Biochemist: The target is a ubiquitin-like domain-containing protein from Biomphalaria, possibly just one domain of it: MTQEKEVMDDYDSASNYHEVPGYVPVELILQHSQNGTYSIVRVEFPLTTKVSILKQDMEKRLKIPPERQEWFYKGVVMQPYDTMLHRRVKVDDKIVVKEITATGH

The starting design is a 78-residue minibinder: MSEEERKAKEIYERLKNDPKFRALVNRILKVGFGEFYQALSREEKFALAKKVGIEAKSEEEVADGLMDIMKFAIKDRQ

Structure prediction before any mutation:
């Protein structure tokens, strides 16, 4: 039995994107609490992770705690139990994240 | 750039100086796209799409087209 190559081929990971299945790149459009202020950030989300967890993961990057993040996809709020796969989010789709003010009411 | 994004850019460029369109953009930016859009009835969503020039067969396509246009408005203001 001939073993020709058993070492990992590092050349294919030059982009640092070593074919990790189950991620989707999206355009995240952050609406800050200030009127008329928006930011646009490109993010890759795992397909099967719940939005509730994604909000936690995004807290440090957005500087917004999860309970003050409201996520919308194609004009519809994303629920905590939603996933990118469940909502059928496609490559380069837009997700709007609104920073919610403390009033809540 | 996708064909949908190109169409959205053409719409934005045609309308960016229209006072009614500028008022729409300002309202969406002030209220927030998600809240603005969810407040519209189905009929109002399609009426808005027609007024702006978005070709859409579903409420999701209307939202997508509007947000593509808004993306250019946001970038233009930065």
């Amino acid at each position: 039995m001939t073993q020709e190559k058993e070492v990992m081929d590092d050349y294919d990971s030059a982009s640092n994107y070593h074919e990790v299945p189950g991620y989707v790149p999206v355009e995240l459009i952050l609406q800050h609490s200030q009127n008329g202020t928006y930011s646009i950030v490109r993010v890759e989300f795992p397909l099967t992770t719940k939005v509730s967890i994604l909000k936690q993961d995004m807290e440090k990057r957005l500087k917004i705690p999860p309970e003050r993040q409201e996520w919308f996809y194609k004009g519809v709020v994303m629920q905590p139990y939603d996933t990118m796969l469940h909502r059928r989010v496609k490559v380069d789709d837009k997700i709007v994240v609104k920073e919610i003010t403390a009033t809540g009411h | 750039m996708s064909e949908e994004e190109r169409k959205a850019k053409e719409i934005y460029e045609r309308l960016k100086n229209d006072p009614k369109f500028r008022a729409l953009v300002n309202r969406i930016l002030k209220v927030g796209f998600g809240e603005f859009y969810q407040a519209l009835s189905r009929e109002e969503k399609f009426a808005l799409a027609k007024k702006v020039g978005i070709e859409a067969k579903s409420e999701e396509e209307v939202a997508d087209g509007l947000m593509d246009i808004m993306k250019f408005a946001i970038k233009d203001r930065q």

Where do they meet?

Structural biologist: The target offers strand residues E27, I29, Q31, Y38, I40, F72, K94, V96 and K98, plus loop residues G36, K74, G75 and V76. The binder faces them mainly with helices 3 and 5. All structures and effects on binding here are computed, and nothing has been measured.

Biochemist: The starting design is our first template, meaning the best so far. Its E60, in helix 5, rests against target K74. Should E60->R be considered a gain-of-binding variant?

Structural biologist: No, it is predicted to lose binding. No reliable pose emerges, perhaps because arginine brings positive charge up against a lysine.

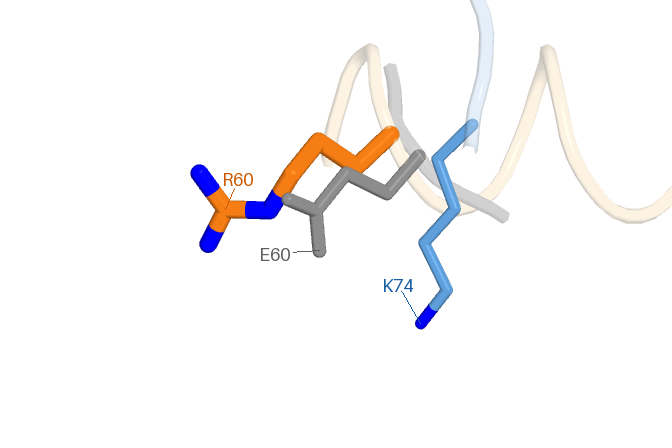
E60->R beside target K74, with the old side chain gray, the new one orange and target residues blue. In every panel, a dashed line is a polar contact in that particular model; the text follows the consensus of the predictions, so the two can differ.

Biochemist: Binder F33, in helix 3, hydrogen-bonds through the backbone to target Y38. Predict the consequence of F33->W + E60->Q for target engagement.

Structural biologist: Probably weaker engagement, with the placement uncertain. The larger ring may fit poorly, or the acid near target K74 may be missed.

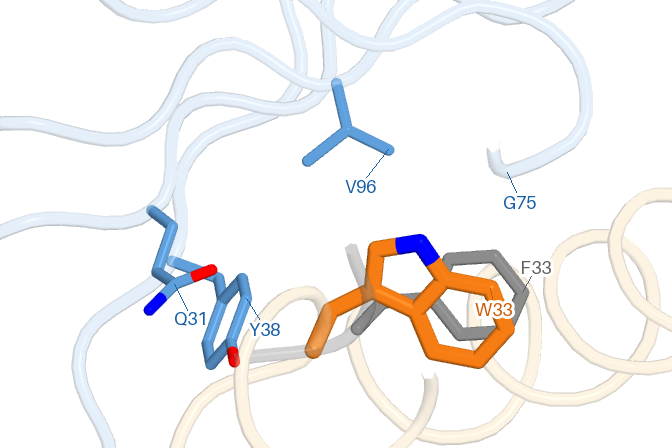
F33->W with target Q31, Y38, G75 and V96.

Biochemist: Binder E35, in helix 3, pairs with target K98 but lies near the like-charged target E70. Binder D68, in helix 5, pairs with target K94. Would E35->Q + D68->E strengthen the grip?

Structural biologist: No, predicted binding stays roughly where it was. Q35 still touches K98, shedding both the salt bridge and the repulsion, which may cancel out. E68 keeps the bridge to K94 and also packs against it.

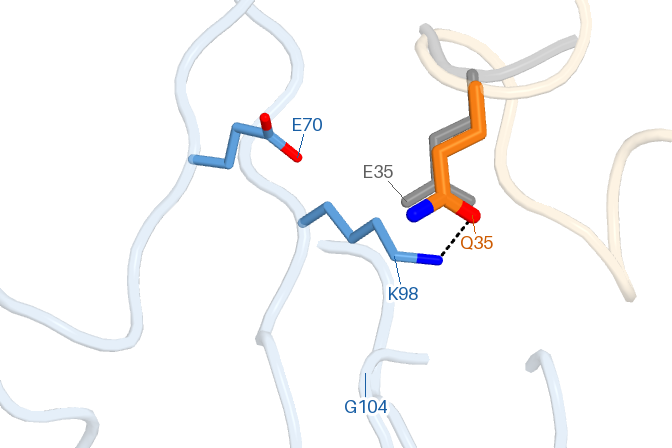
E35->Q with target E70, K98 and G104.

Biochemist: Binder D64, in helix 5, also forms a salt bridge with target K94. Is D64->E a gain-of-binding variant?

Structural biologist: No, the prediction is a loss, and the complex is poorly defined. The charge is unchanged, so the extra length may be the trouble.

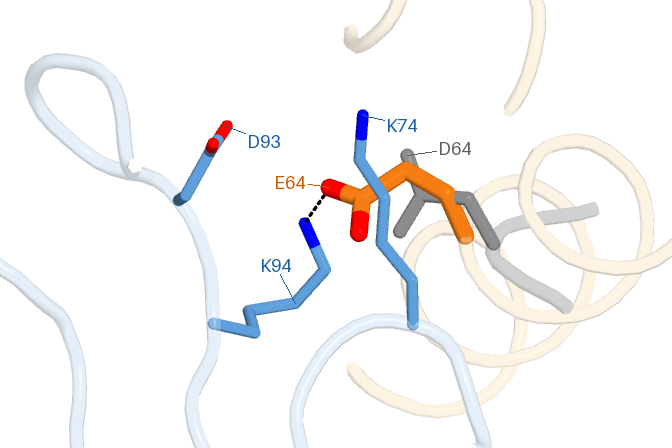
D64->E with target K74, D93 and K94.

Biochemist: Binder M67, in helix 5, lies against target I29, K94 and V96. What do you predict for M67->K?

Structural biologist: Probably weaker engagement. There is no trustworthy pose to inspect, but a positive charge beside K94 could well be repelled.

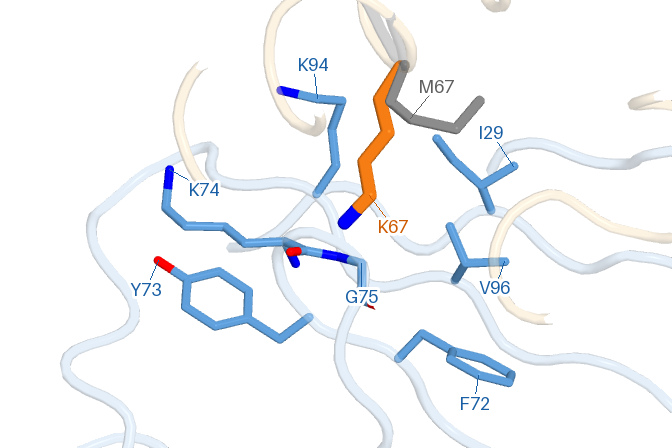
M67->K laid onto the template's pose, with target I29, F72, K74, K94 and V96.

Biochemist: Back to binder D68 and its bridge to target K94. Would D68->Q tighten the hold?

Structural biologist: No, it is expected to weaken it, and the docking becomes uncertain. Glutamate was tolerated here alongside E35->Q, and glutamine is about the same size, so the negative charge seems to matter.

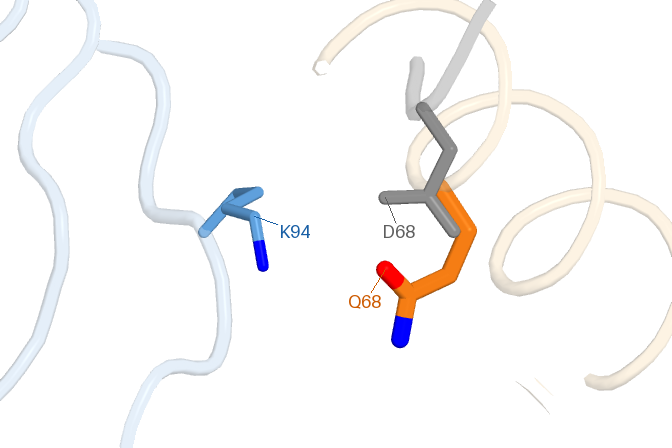
D68->Q with target K94.

Biochemist: Binder E35 and E60 meet target K98 and K74, respectively. Should E35->Y + E60->A count as a gain?

Structural biologist: No, it loses predicted binding and has no clear pose. Both mutations remove an acid facing a lysine, a plausible cost, though their shares can't be separated.

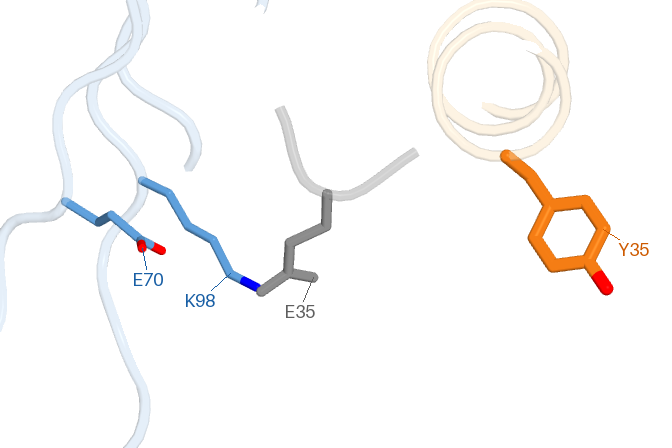
E35->Y laid onto the template's pose, with target E70 and K98.

Biochemist: Binder K30, in helix 2, only grazes target Q31. How would K30->Y affect engagement?

Structural biologist: Probably no change. Y30 reaches target N35. Binder L29 gains a backbone hydrogen bond to target Y38 and binder K75 pairs with target E27, but binder E4 also approaches that acid. These shifts apparently add up to little.

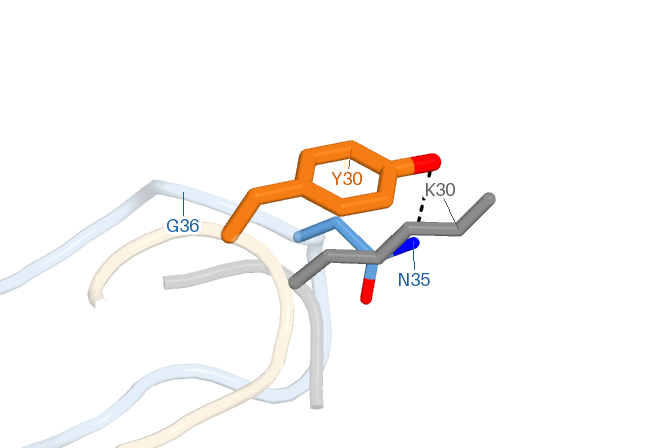
K30->Y with target N35 and G36.

Biochemist: Binder Q38, in helix 3, skims target F72, G75, V76 and V77. Binder K71, in helix 5, touches target I40 and forms a salt bridge with target E27. Would Q38->E + K71->Y strengthen the grip?

Structural biologist: No, the modelled grip weakens, leaving no dependable pose. Losing the E27 bridge could explain it, as could placing an acid by a largely nonpolar patch.

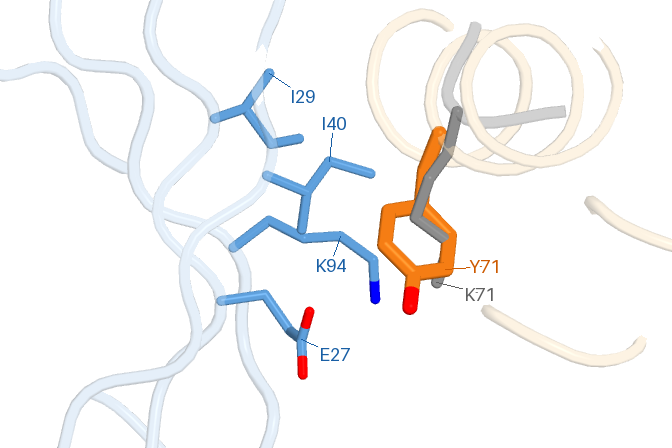
K71->Y with target E27, I29, I40 and K94.

Biochemist: Binder Y37, in helix 3, lies over target G75. Does Y37->L gain binding?

Structural biologist: No, it is predicted to lose binding, with its position unresolved. Glycine leaves the backbone exposed, and a flat ring may cover that better than a branched leucine.

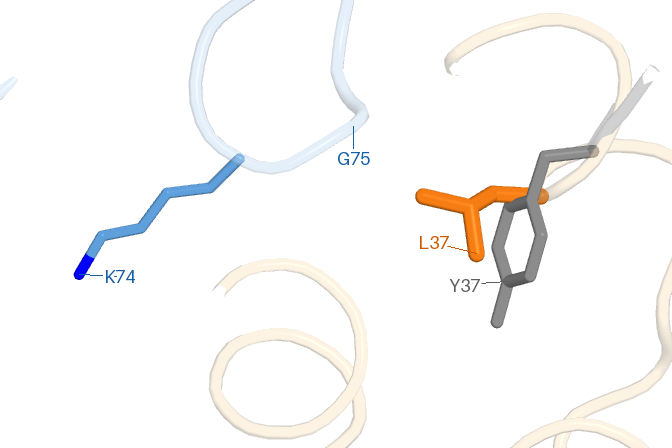
Y37->L with target K74 and G75.

Biochemist: Binder V31, in helix 2, brushes target Q31 and K98, while binder A63, in helix 5, sits against target K74. Predict the consequence of V31->S + A63->Y.

Structural biologist: Probably no change in engagement. The pose is unreliable, though, so this is weak evidence of tolerance, and contacts offer no explanation.

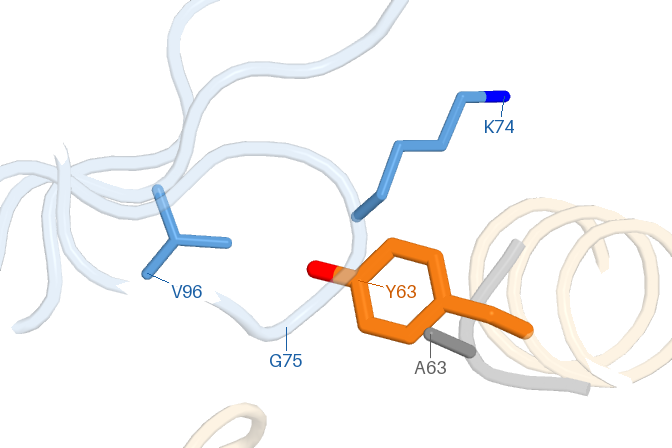
A63->Y with target K74, G75 and V96.

Biochemist: Binder L29, in helix 2, rests on target Y38. Would L29->F improve the grip?

Structural biologist: Yes, it strengthens predicted binding and becomes the template. F29 stays against Y38 and adds a backbone hydrogen bond to target Q31. Binder I28 gains one to Y38, while binder K75 eases off target I40. The aromatic ring may seat this end of the helix better against the tyrosine.

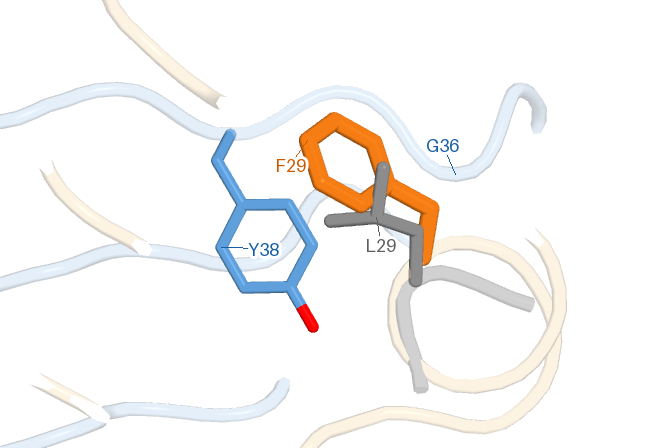
L29->F with target G36 and Y38.

Biochemist: Binder G32, in a loop, has slight contact with target Q31 and Y38, and binder M67 still covers target I29, K94 and V96. Is G32->N + M67->E a gain-of-binding variant?

Structural biologist: No, the predicted loss is large, and no convincing pose remains. Glycine permits backbone shapes and close approaches that other residues find harder, so the loop may suffer, but this pair can't isolate the cause.

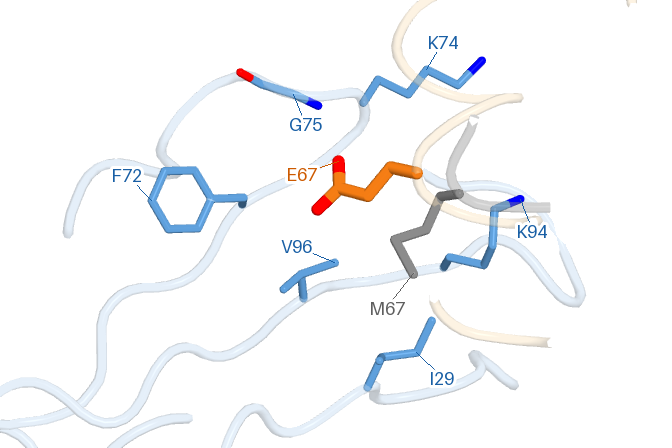
M67->E laid onto the template's pose, with target I29, F72, K74, K94 and V96.

Biochemist: In this template, binder Q38 packs against target F72, and binder E35 keeps its bridge to target K98. What do you expect from E35->Y + Q38->M?

Structural biologist: Probably much weaker engagement, with no settled placement. Both variants containing Y35 fare poorly, which casts suspicion on a bulky ring by K98, but each carries another mutation.

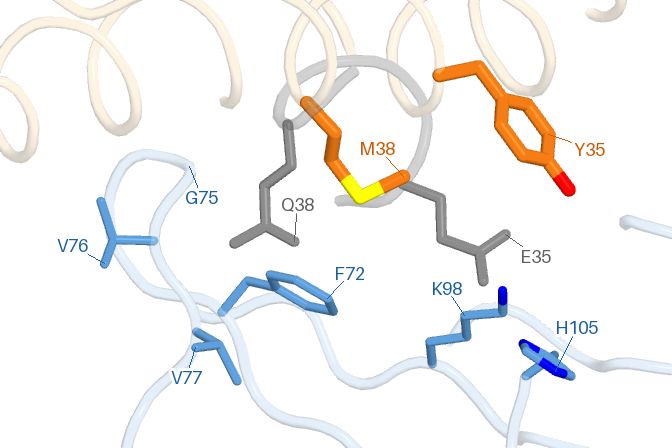
Q38->M + E35->Y laid onto the template's pose, with target F72, G75, V76, V77 and K98.

Biochemist: Binder M67 contacts target I29, K94 and V96, and binder K75, in helix 5, now hardly reaches target I40. Would M67->E + K75->V strengthen the grip?

Structural biologist: Yes, predicted binding improves, and this becomes the template. E67 packs against K94 and V96, giving up I29, and V75 only grazes I40. Target Y38 gains contact with binder M70 and trades its backbone hydrogen bond from binder I28 to F29. Binder K71 leaves target I29 and K94.

An acid near K94 may be favorable, although no salt bridge appears and neither mutation is isolated. The result also points toward G32->N as the problem in the earlier pairing.

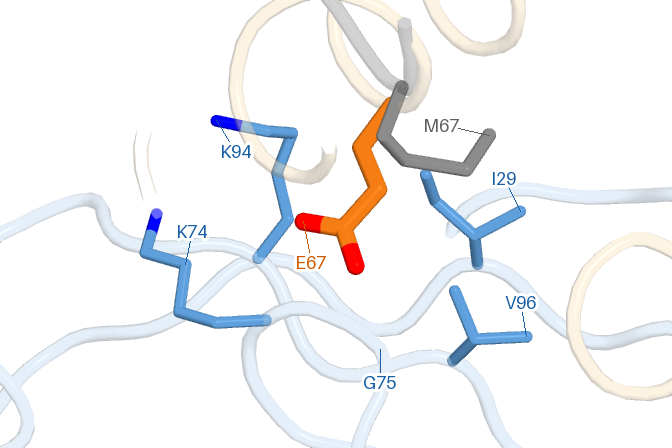
M67->E with target I29, K74, G75, K94 and V96.

Biochemist: Binder E35 pairs with target K98, and binder K71 pairs with target E27 while touching I40. Should E35->R + K71->Y be considered a gain?

Structural biologist: No, it is computed to lose binding. R35 bridges to target E70, touches K98 and hydrogen-bonds to the backbone of target G104. Y71 packs against target I40 and K94, and backbone bonds shift around binder I28 and F29. However, both original salt bridges vanish, and binder D64 and E67 lose their hold on K94. Those losses probably outweigh the additions.

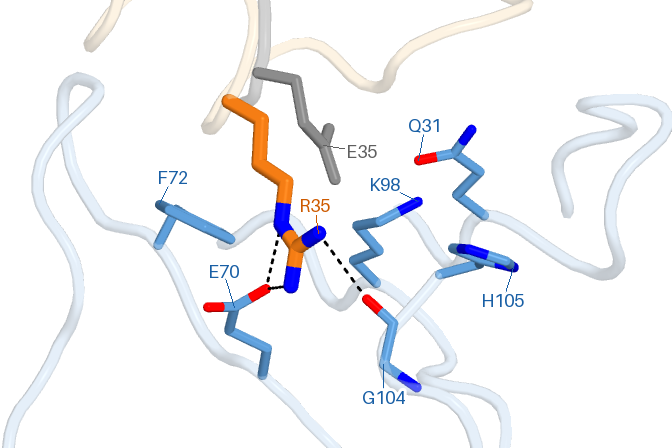
E35->R with target Q31, E70, F72, K98 and G104.

Biochemist: Binder G34, in helix 3, scarcely meets target F72, and binder V75 skims target I40. Predict the consequence of G34->I + V75->K.

Structural biologist: Probably much stronger engagement, making this the new template. I34 packs against target F72, V96 and K98 and forms a backbone hydrogen bond to target Q31. The restored K75 rests on I40. Binder F33 gains backbone bonds to target Q31 and Y38, while Y38 loses its bond to binder F29 and its contact with binder M70. Binder E5 also nears the like-charged target E27.

Isoleucine seems to fill a hydrophobic space that glycine left empty, though the lysine may share the credit.

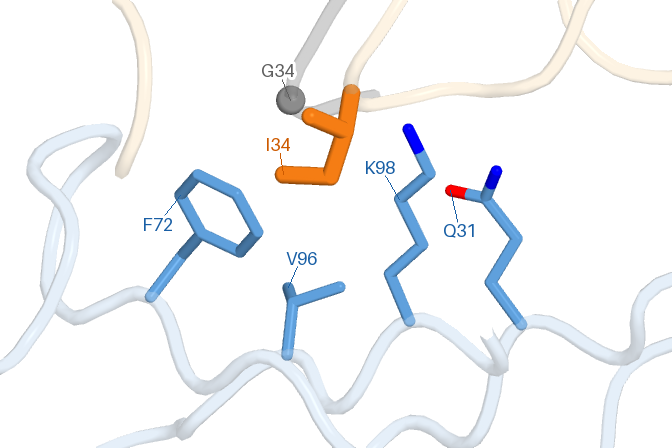
G34->I with target Q31, F72, V96 and K98.

Biochemist: Binder I74, in helix 5, nestles against target Y38 and I40. Would I74->N strengthen the grip?

Structural biologist: No, the predicted grip is far weaker. N74 keeps Y38 but loses I40. Binder K75 also leaves I40, and binder F33 comes off target V96. A polar amide seems a poor substitute on this hydrophobic patch.

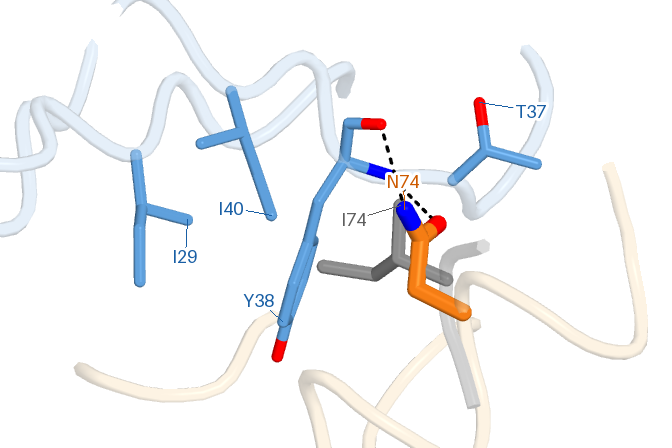
I74->N with target I29, T37, Y38 and I40.

Biochemist: Which design comes out best overall?

Structural biologist: The one carrying L29->F + G34->I + M67->E, with position 75 back to lysine. Its modelled interface is confident, and it is predicted to bind far better than the start. Its sequence is: MSEEERKAKEIYERLKNDPKFRALVNRIFKVGFIEFYQALSREEKFALAKKVGIEAKSEEEVADGLEDIMKFAIKDRQ

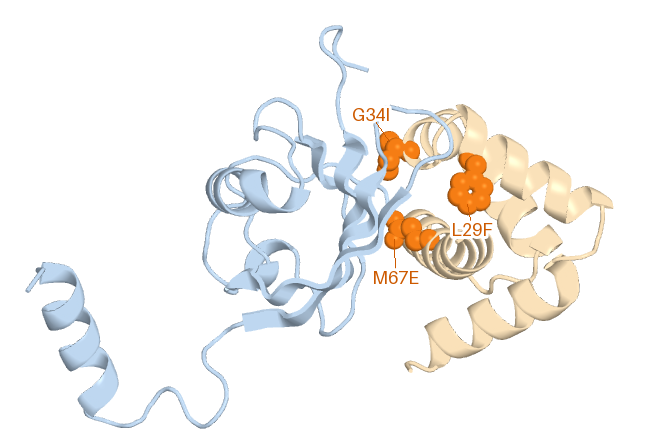
The final complex, with the target pale blue, the binder pale orange and side chains that differ from the start as orange spheres.

Biochemist: So what does this target want from a binder?

Structural biologist: The predictions favor hydrophobic packing flanked by complementary charges. On the binder, that means an aromatic at 29 against target Y38, isoleucine at 74 against target Y38 and I40, and tyrosine at 37 over target G75. Isoleucine at 34, against target F72 and V96, looks valuable, though it arrived with a second mutation. The backbone at binder 33 and 34 should stay within hydrogen-bonding reach of target Q31, and at 33 of Y38 too.

The target's lysines appear to prefer acids: binder E60 by K74, and binder D64 and an acid at 68 by K94, where E67 also fits. Binder E35 suits target K98, although glutamine seems tolerable, and binder K71 suits target E27.

The predictions discourage positive charge at binder 60 or 67, a longer acid at 64, a neutral amide at 68 or 74, and leucine at 37. They also argue against asparagine at 32 and tyrosine at 35 or 71, with less certainty because those appear only in paired mutations.